The target was Protein DsrB from Sodalis glossinidius: MKLHNRVTVKTDGGPRREGTILAVEEFSEGVMYLVSLDDYPTGIWFFNELSSPDGIFVEPVVGETQAK

The starting antibody Fv, numbered sequentially along each chain, was: VH: EVQLLESGGGLVQPGGSLRLSCAASGFKFSYYGMSWVRQAPGKGLEWVSSIIHLGGRTYYADSVKGRFTISRDNSKNTLYLQMNSLRAEDTAVYYCARESRDGGAYTPAMDVWGQGTTVTVSS VL: QAVLTQPASLSASPGASASLTCTLRSGISVGNNDIYWYQQKPGSPPQYLLRYYSDSIKQQGSGVPSRFSGSKDASANAGILLISGLQSEDEADYYCMISLSNVNVFGGGTKLTVL

The two are predicted to dock like this:
Amino acid sequence: MKLHNRVTVKTDGGPRREGTILAVEEFSEGVMYLVSLDDYPTGIWFFNELSSPDGIFVEPVVGETQAK
Amino acid sequence: EVQLLESGGGLVQPGGSLRLSCAASGFKFSYYGMSWVRQAPGKGLEWVSSIIHLGGRTYYADSVKGRFTISRDNSKNTLYLQMNSLRAEDTAVYYCARESRDGGAYTPAMDVWGQGTTVTVSS
Amino acid sequence: QAVLTQPASLSASPGASASLTCTLRSGISVGNNDIYWYQQKPGSPPQYLLRYYSDSIKQQGSGVPSRFSGSKDASANAGILLISGLQSEDEADYYCMISLSNVNVFGGGTKLTVL
């Protein structure tokens, strides 16, 4: 997933929300994404773990074409 | 039970050093960012330093940059603060705090706090 | 100019509501920032109350009663902590906090007295 891609994010207690990737920061253990939401344009950081499916919080929007 | 327990405070002379430790239990330490916050006697809260859950990024208040070093050992569930070149104005209770999560989101909110350890810098 | 300004003290009656303000300095918009709130009772560490950005982007601290809520007053450039149904145990110091590019800043705190 790259800068400007449309994604869904998981927070506590609610359905996944749609957003746009504003920044990507790579680590050896996974990738941090800064994701803006429609009503939260400054965004919030999420971390996807490389080694655990249960640690995936940022996913592509289903049926969306990834931006290059 | 989620717990944070600070240790390593004490009386030290100006220019001296101390190393604070914070033992974490009851949660997966490596999933959370951590912070140090201090409170001088009769004063408000002052953020000192933060470290991300992986340890690769650290942040400092201007008042402590170059003198203090935050670190963590995720294998020992322990947060550290190395304090060098101590000054009288560093006298405070030092709290260890866990930064909160909101599902997958990381926030600077400090949702669990230790009881604090006292540092006194005095001639 | 301080980054966050809170009144030093506030008094309110049991059962009433208290509105605690956290004013951001000129050049920092309340609309663009999460406002974090903490409660501290004498002799104890602070406790996290809540985060407020908007009615759809907010977080209540674990075990924090719903009578504690956040809001914003855009015209005053201020975050607000509302405590309704005041109880004697709500007497405490209250701190707001913001994060600016990974630098956290607390307000000076408000002493709430419940009389």
């Amino acid at each position: 997933m790259k800068l400007h891609n449309r994604v869904t994010v998981k927070t506590d207690g609610g359905p996944r929300r749609e957003g746009t990737i504003l920044a990507v920061e790579e680590f050896s253990e996974g990738v941090m994404y800064l994701v803006s939401l429609d009503d939260y344009p400054t965004g919030i950081w999420f971390f996807n773990e490389l080694s655990s499916p249960d640690g995936i919080f940022v996913e592509p929007v289903v049926g969306e074409t990834q931006a290059k | 039970e989620v717990q944070l327990l600070e240790s390593g405070g004490g009386l030290v002379q100006p220019g001296g050093s101390l190393r604070l430790s914070c033992a974490a239990s009851g949660f997966k330490f490596s999933y959370y960012g951590m912070s140090w916050v201090r409170q001088a006697p009769g004063k408000g809260l002052e953020w000192v330093s933060s470290i991300i859950h992986l340890g690769g990024r650290t942040y400092y208040a201007d008042s402590v940059k170059g003198r203090f070093t935050i670190s963590r050992d995720n294998s020992k569930n322990t947060l550290y603060l190395q304090m060098n070149s101590l000054r009288a104005e560093d006298t405070a209770v030092y709290y260890c705090a866990r930064e909160s999560r909101d599902g997958g989101a990381y926030t600077p909110a400090m949702d669990v706090w230790g009881q604090g350890t006292t540092v006194t810098v005095s001639s | 100019q301080a980054v966050l300004t809170q009144p030093a003290s506030l008094s309110a009656s049991p059962g009433a509501s208290a509105s605690l303000t956290c004013t951001l300095r000129s050049g920092i918009s309340v609309g663009n920032n999460d406002i974090y709130w903490y409660q501290q009772k004498p002799g104890s560490p602070p406790q996290y109350l809540l985060r407020y950005y908007s009615d759809s982007i907010k977080q209540q601290g674990s075990g924090v009663p719903s009578r504690f809520s956040g809001s914003k007053d855009a015209s005053a450039n201020a975050g607000i902590l509302l405590i309704s149904g005041l109880q004697s145990e709500d007497e405490a110091d209250y701190y707001c906090m913001i994060s600016l590019s990974n630098v956290n800043v607390f307000g000076g705190g408000t002493k709430l007295t419940v009389l």

All structures, and all gains or losses in binding, were computed rather than measured.

The first mutant, heavy-chain p.Tyr106Phe, scored level with the starting design, which remained the reference. In CDR-H3, the tyrosine had lain against target Phe46 and Phe47 and formed a backbone-to-backbone hydrogen bond with target Trp45. Phenylalanine kept these contacts and added packing against target Met32 and Trp45, although hydrogen bonds to target Asp39 and Glu49 were lost elsewhere. The hydroxyl therefore seemed dispensable on this aromatic patch.

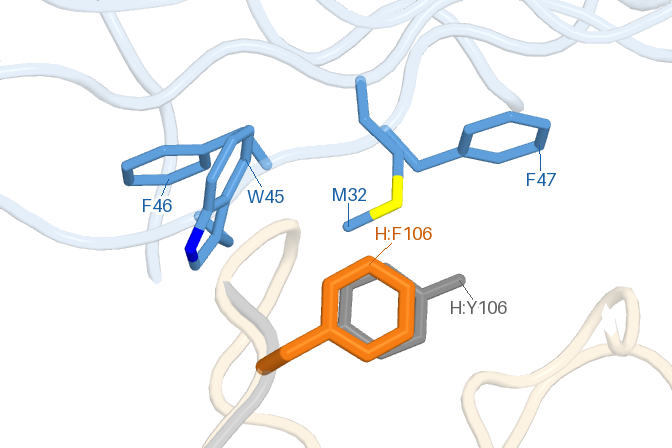
Heavy-chain p.Tyr106Phe, with the old side chain gray, the new one orange, and target Met32, Trp45, Phe46 and Phe47 blue. Here and below, any dashes link polar atoms that lie close in one sampled model; the description keeps to bonds found in a majority of the models.

Light-chain p.Arg51Tyr was predicted to be harmless, and the reference stood. This framework arginine had only grazed target Tyr40, and tyrosine found no lasting contact, so the exchange probably had little to disturb.

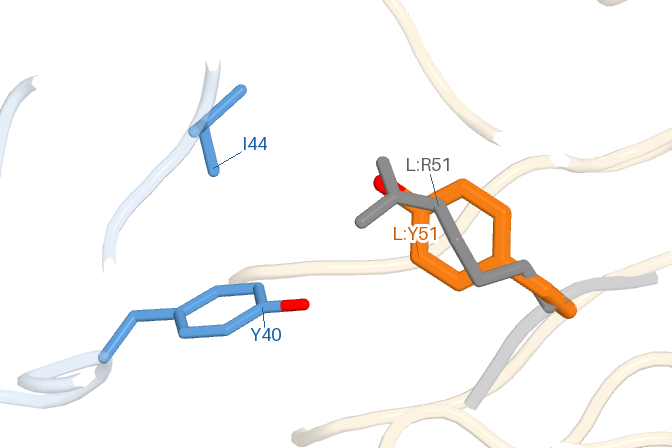
Light-chain p.Arg51Tyr beside target Tyr40 and Ile44.

With heavy-chain p.Gly104Leu and p.Tyr106Ala together, predicted affinity fell sharply. Gly104 had shared a backbone hydrogen bond with target Lys10, while Tyr106 had covered target Phe46 and Phe47. The mutant could not be placed reliably on the target. Removing the aromatic ring was a plausible cause, but its effect could not be separated from that of adding leucine.

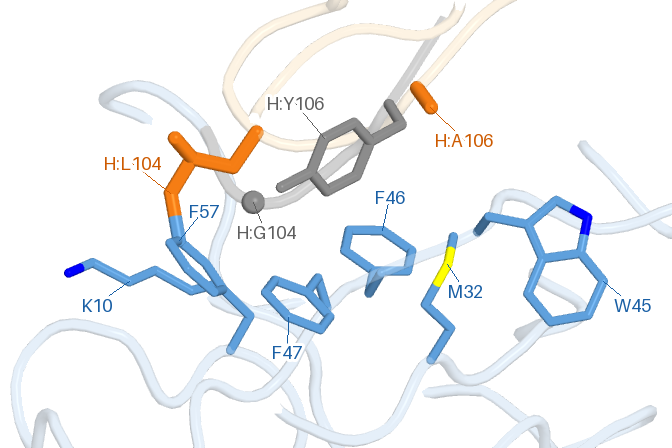
Heavy-chain p.Gly104Leu and p.Tyr106Ala near target Lys10, Trp45, Phe46 and Phe47.

A mutant combining heavy-chain p.Gly103Arg, p.Gly104His and p.Ala105Met ranked worse than the reference. The two glycines had bonded through their backbones to target Asp12 and Lys10, and the alanine had rested on target Phe46. Three bulky residues may have crowded this close-fitting stretch of CDR-H3, though the modelled complex was too uncertain to show how.

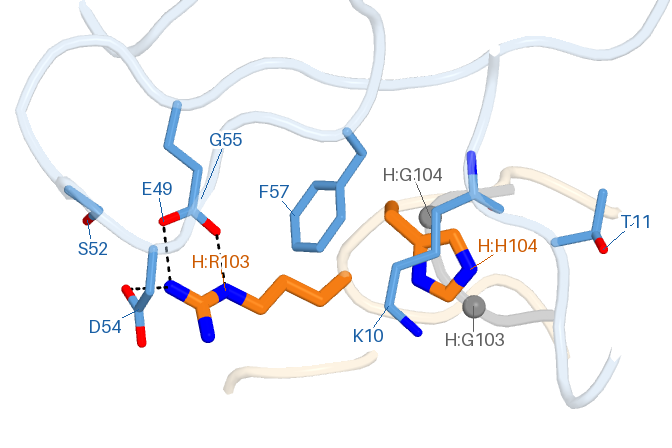
Heavy-chain p.Gly103Arg and p.Gly104His near target Lys10, Thr11, Glu49 and Phe57.

Heavy-chain p.Tyr31Arg scored slightly above the reference and replaced it. The CDR-H1 tyrosine had touched and hydrogen-bonded to target Glu49, whereas arginine formed a salt bridge with it. A positive charge presumably suited that carboxylate a little better than a neutral hydroxyl did.

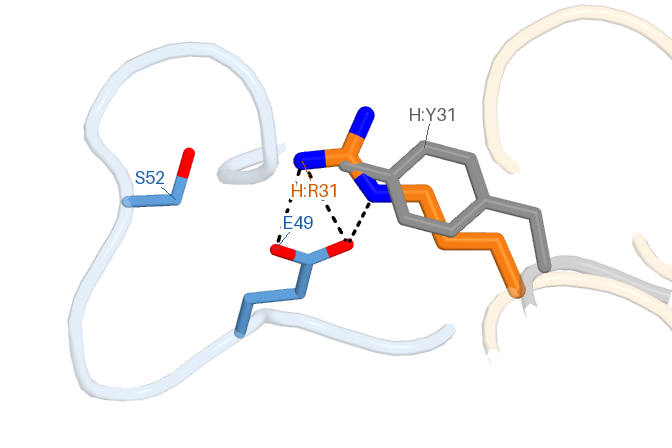
Heavy-chain p.Tyr31Arg beside target Glu49 and Ser52.

Predicted affinity held steady with heavy-chain p.Leu54Ile, which was not retained. Both isomers lay against target Phe27, Glu29 and Phe47, suggesting that this CDR-H2 position accepted either branching pattern in a hydrophobic side chain.

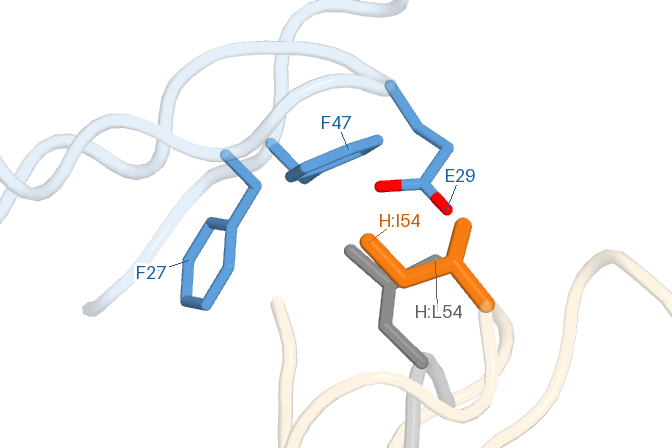
Heavy-chain p.Leu54Ile with target Phe27, Glu29 and Phe47.

Heavy-chain p.Arg31Asn ranked about even with the reference, so arginine stayed. The shorter, neutral asparagine lost the salt bridge to target Glu49 and found no steady partner. Among other shifts, heavy-chain Ala105 reached target Ile44 and light-chain Arg51 hydrogen-bonded to target Tyr40, perhaps offsetting the loss.

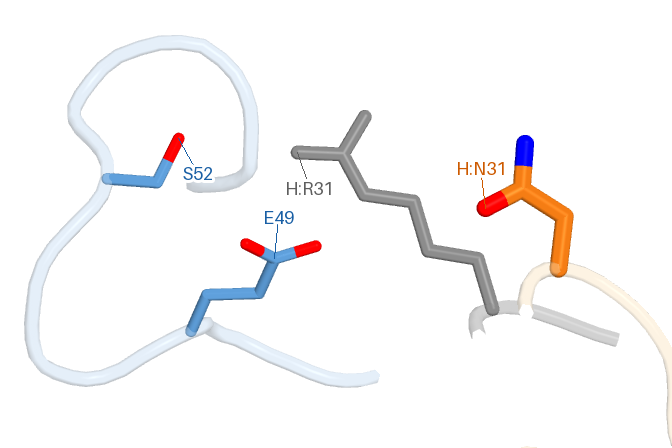
Heavy-chain p.Arg31Asn beside target Glu49 and Ser52.

The mutant carrying heavy-chain p.Arg31His and p.Gly104Glu was predicted to bind more tightly and became the reference. Histidine made no steady contact in place of the salt bridge to target Glu49. Glutamate exchanged glycine's backbone bond to target Lys10 for packing against target Phe57, despite lying near the like charge of target Asp12.

The surroundings shifted too. Heavy-chain Asp102 lost both its hydrogen bond and its close like-charge approach to target Asp12, while heavy-chain Ala105 gained contact with target Ile44. Light-chain Arg51 and Tyr53 engaged target Tyr40 and Pro41, respectively. The benefit may have come from this wider resettling, but this mutant alone could not assign it to either mutation.

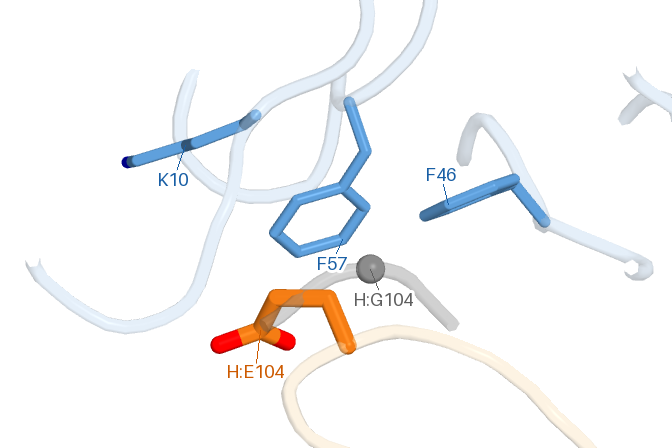
Heavy-chain p.Gly104Glu with target Lys10, Phe46 and Phe57.

Heavy-chain p.Gly55Arg left predicted affinity essentially unchanged and was set aside. Neither residue made steady contact with the target from this CDR-H2 position, so the added charge apparently had no partner.

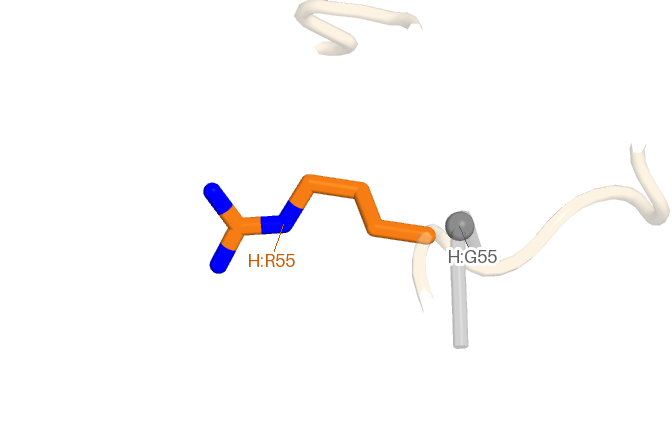
Heavy-chain p.Gly55Arg, with no target residue near enough to draw.

Pairing heavy-chain p.Leu54Ile with p.Gly55Arg gave a mutant that scored below the reference. Isoleucine kept leucine's contacts with target Glu29 and Phe47 and added target Phe27, while position 55 stayed unengaged. These contacts did not explain the decline. Each mutation had been neutral alone, although isoleucine had been tested on an earlier reference.

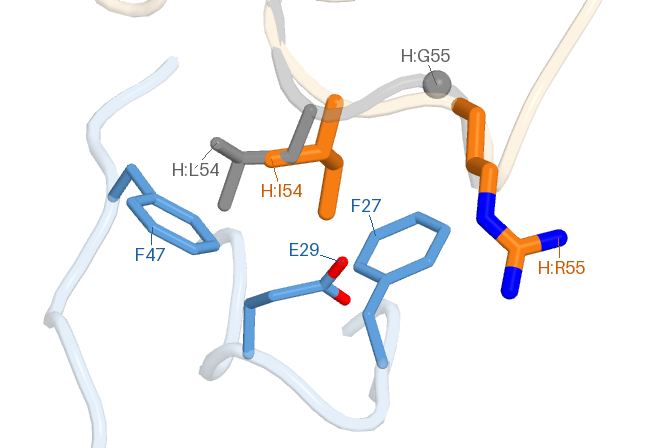
Heavy-chain p.Leu54Ile and p.Gly55Arg near target Phe27, Glu29 and Phe47.

The reversion heavy-chain p.Glu104Gly was predicted to be harmful. Glycine regained its backbone bond to target Lys10 but gave up target Phe57. Heavy-chain Asp102 again approached target Asp12, and heavy-chain Ala105 lost target Ile44. Because heavy-chain His31 was unchanged, this comparison isolated the glutamate as beneficial, even though glycine allowed hydrogen bonds to return along the loop.

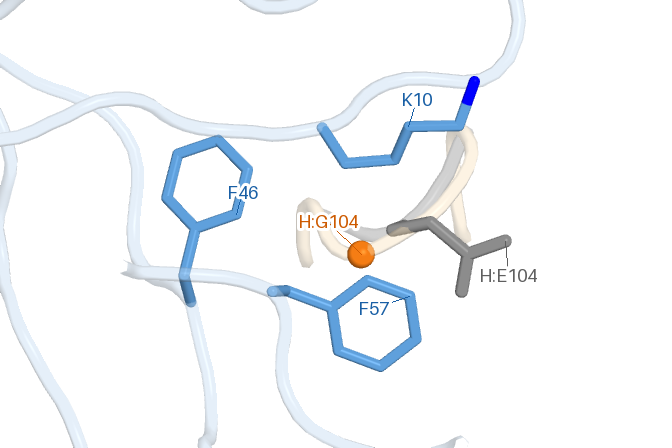
Heavy-chain p.Glu104Gly with target Lys10, Phe46 and Phe57.

Heavy-chain p.Leu54Tyr with p.Tyr59Lys scored on a par with the reference and was not adopted. Tyr54 touched target Phe27 and Glu29 and hydrogen-bonded to target Ser28, but lacked leucine's contact with target Phe47. Lys59 lost the old tyrosine's faint touch on target Glu25. Gains and losses may simply have balanced.

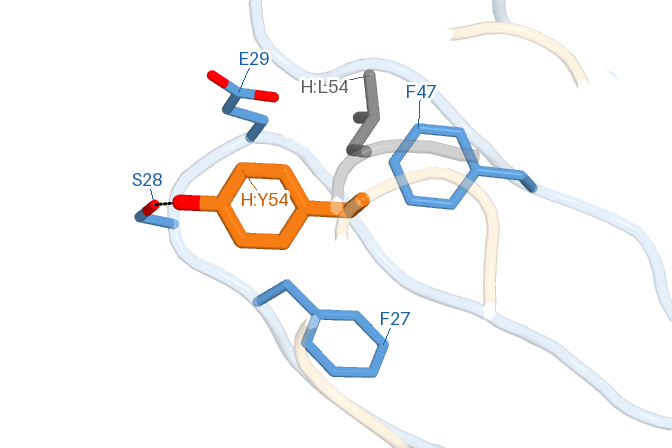
Heavy-chain p.Leu54Tyr with target Phe27, Ser28, Glu29 and Phe47.

When heavy-chain p.Lys28Arg, p.His31Arg and p.Leu54Ile were introduced together, predicted affinity rose, and all three entered the reference. Neither CDR-H1 position held a steady target contact before or after. Isoleucine added target Phe27 to leucine's contacts with target Glu29 and Phe47, but had done the same in a mutant that ranked worse. Longer-range attraction between Arg31 and the acidic target might have contributed, yet no single mutation could be credited.

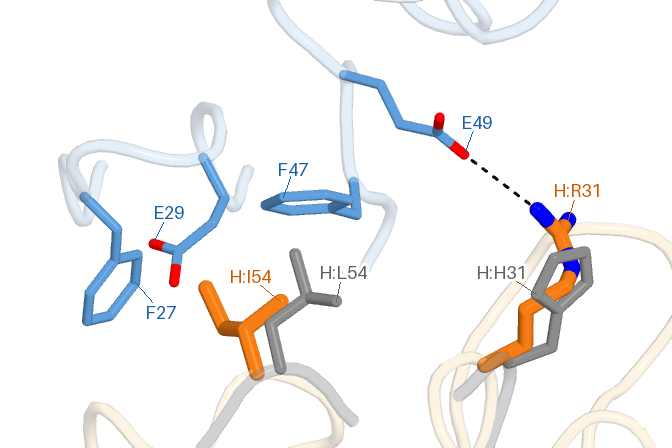
Heavy-chain p.Leu54Ile and p.His31Arg near target Phe27, Glu29, Phe47 and Glu49.

On its own, heavy-chain p.Tyr59Lys ranked slightly better and was carried forward. The CDR-H2 tyrosine had merely brushed target Glu25, and lysine made no persistent contact. A positive charge in that acidic neighbourhood may have helped, but no direct interaction accounted for the gain.

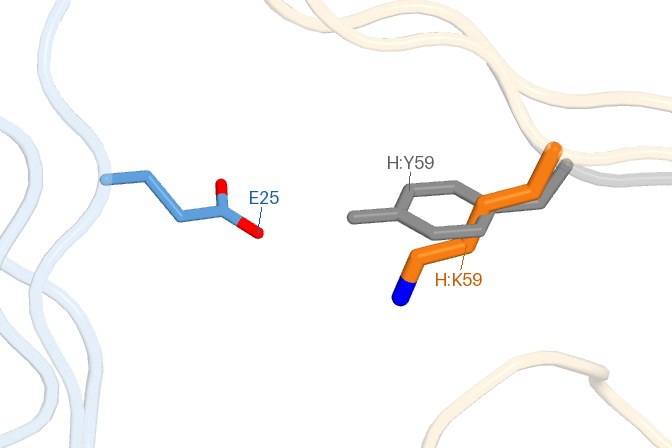
Heavy-chain p.Tyr59Lys near target Glu25.

Applied to this reference, heavy-chain p.Glu104Gly gave a mutant predicted to bind far more weakly. Packing against target Phe57 again gave way to the backbone bond with target Lys10. Heavy-chain Ile54 and Ala105 lost target Phe47 and Ile44, respectively, and light-chain Asp34 lost its packing against target Tyr40. New bonds from heavy-chain Arg31 to target Ser52 and Asp54 did not make up the difference. The glutamate thus appeared to support packing well beyond its own position.

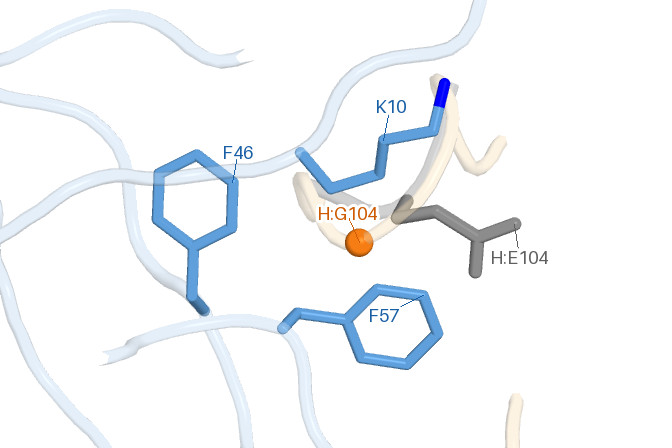
Heavy-chain p.Glu104Gly beside target Lys10, Phe46 and Phe57.

Heavy-chain p.Ala105Val scored far below the reference. Alanine had nestled against target Ile44 and Phe46, whereas the valine mutant yielded no trustworthy binding arrangement. The likeliest reading was that a methyl group fitted this spot and a branched side chain did not, however hydrophobic its surroundings.

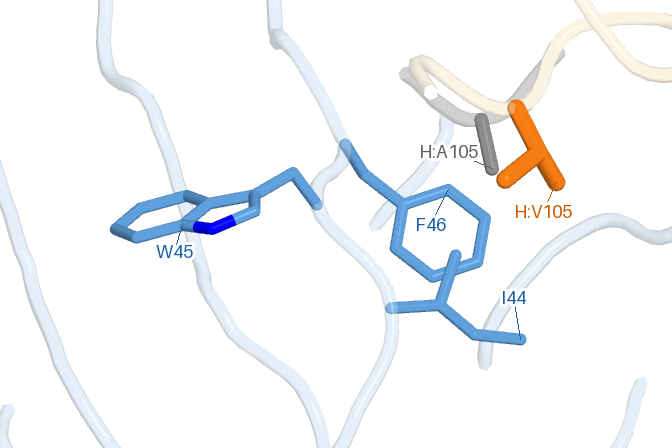
Heavy-chain p.Ala105Val with target Ile44, Trp45 and Phe46.

The best design overall carried heavy-chain p.Lys28Arg, p.Tyr31Arg, p.Leu54Ile, p.Tyr59Lys and p.Gly104Glu, with the light chain unchanged. It ranked far better than the start, and its interface was modelled with confidence.

Its sequence was: VH: EVQLLESGGGLVQPGGSLRLSCAASGFRFSRYGMSWVRQAPGKGLEWVSSIIHIGGRTKYADSVKGRFTISRDNSKNTLYLQMNSLRAEDTAVYYCARESRDGEAYTPAMDVWGQGTTVTVSS VL: QAVLTQPASLSASPGASASLTCTLRSGISVGNNDIYWYQQKPGSPPQYLLRYYSDSIKQQGSGVPSRFSGSKDASANAGILLISGLQSEDEADYYCMISLSNVNVFGGGTKLTVL

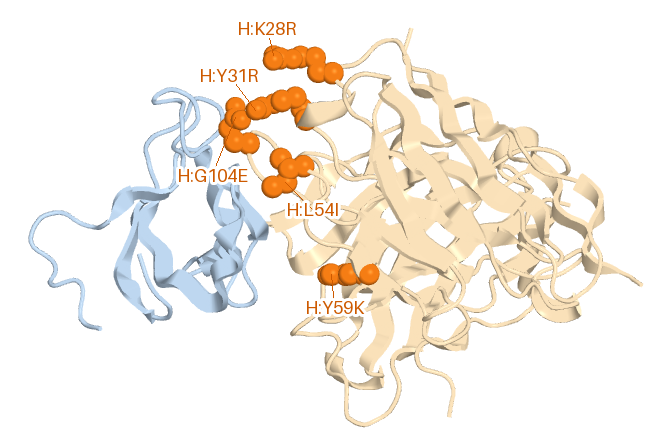
The whole final complex, with the target pale blue, the binder pale orange and the side chains that differ from the start as orange spheres.

Taken together, the predictions favored a CDR-H3 fitted closely to the target's hydrophobic strand residues. That meant an aromatic ring, tyrosine or phenylalanine, at heavy-chain position 106 against target Trp45, Phe46 and Phe47, and a small alanine at 105 against target Ile44 and Phe46. Beside them, heavy-chain Glu104, resting on target Phe57, was clearly preferred to glycine.

Around this core, heavy-chain Ile52, His53 and Ile54 covered target Phe27 and Phe47, with leucine also tolerated at 54. Heavy-chain Arg57 and Arg31 formed salt bridges to target Glu25 and Glu49 in the final model, although position 31 was permissive and the isolated gains from positive residues at 31 and 59 were slight. Light-chain Asp34, Arg51, Tyr53 and Ile57 surrounded target Tyr40 with hydrogen bonds and packing. In the heavy chain, the predictions argued against valine at 105, a return to glycine at 104, pairing Ile54 with Arg55, and combinations that loaded CDR-H3 with bulk or removed the ring at 106.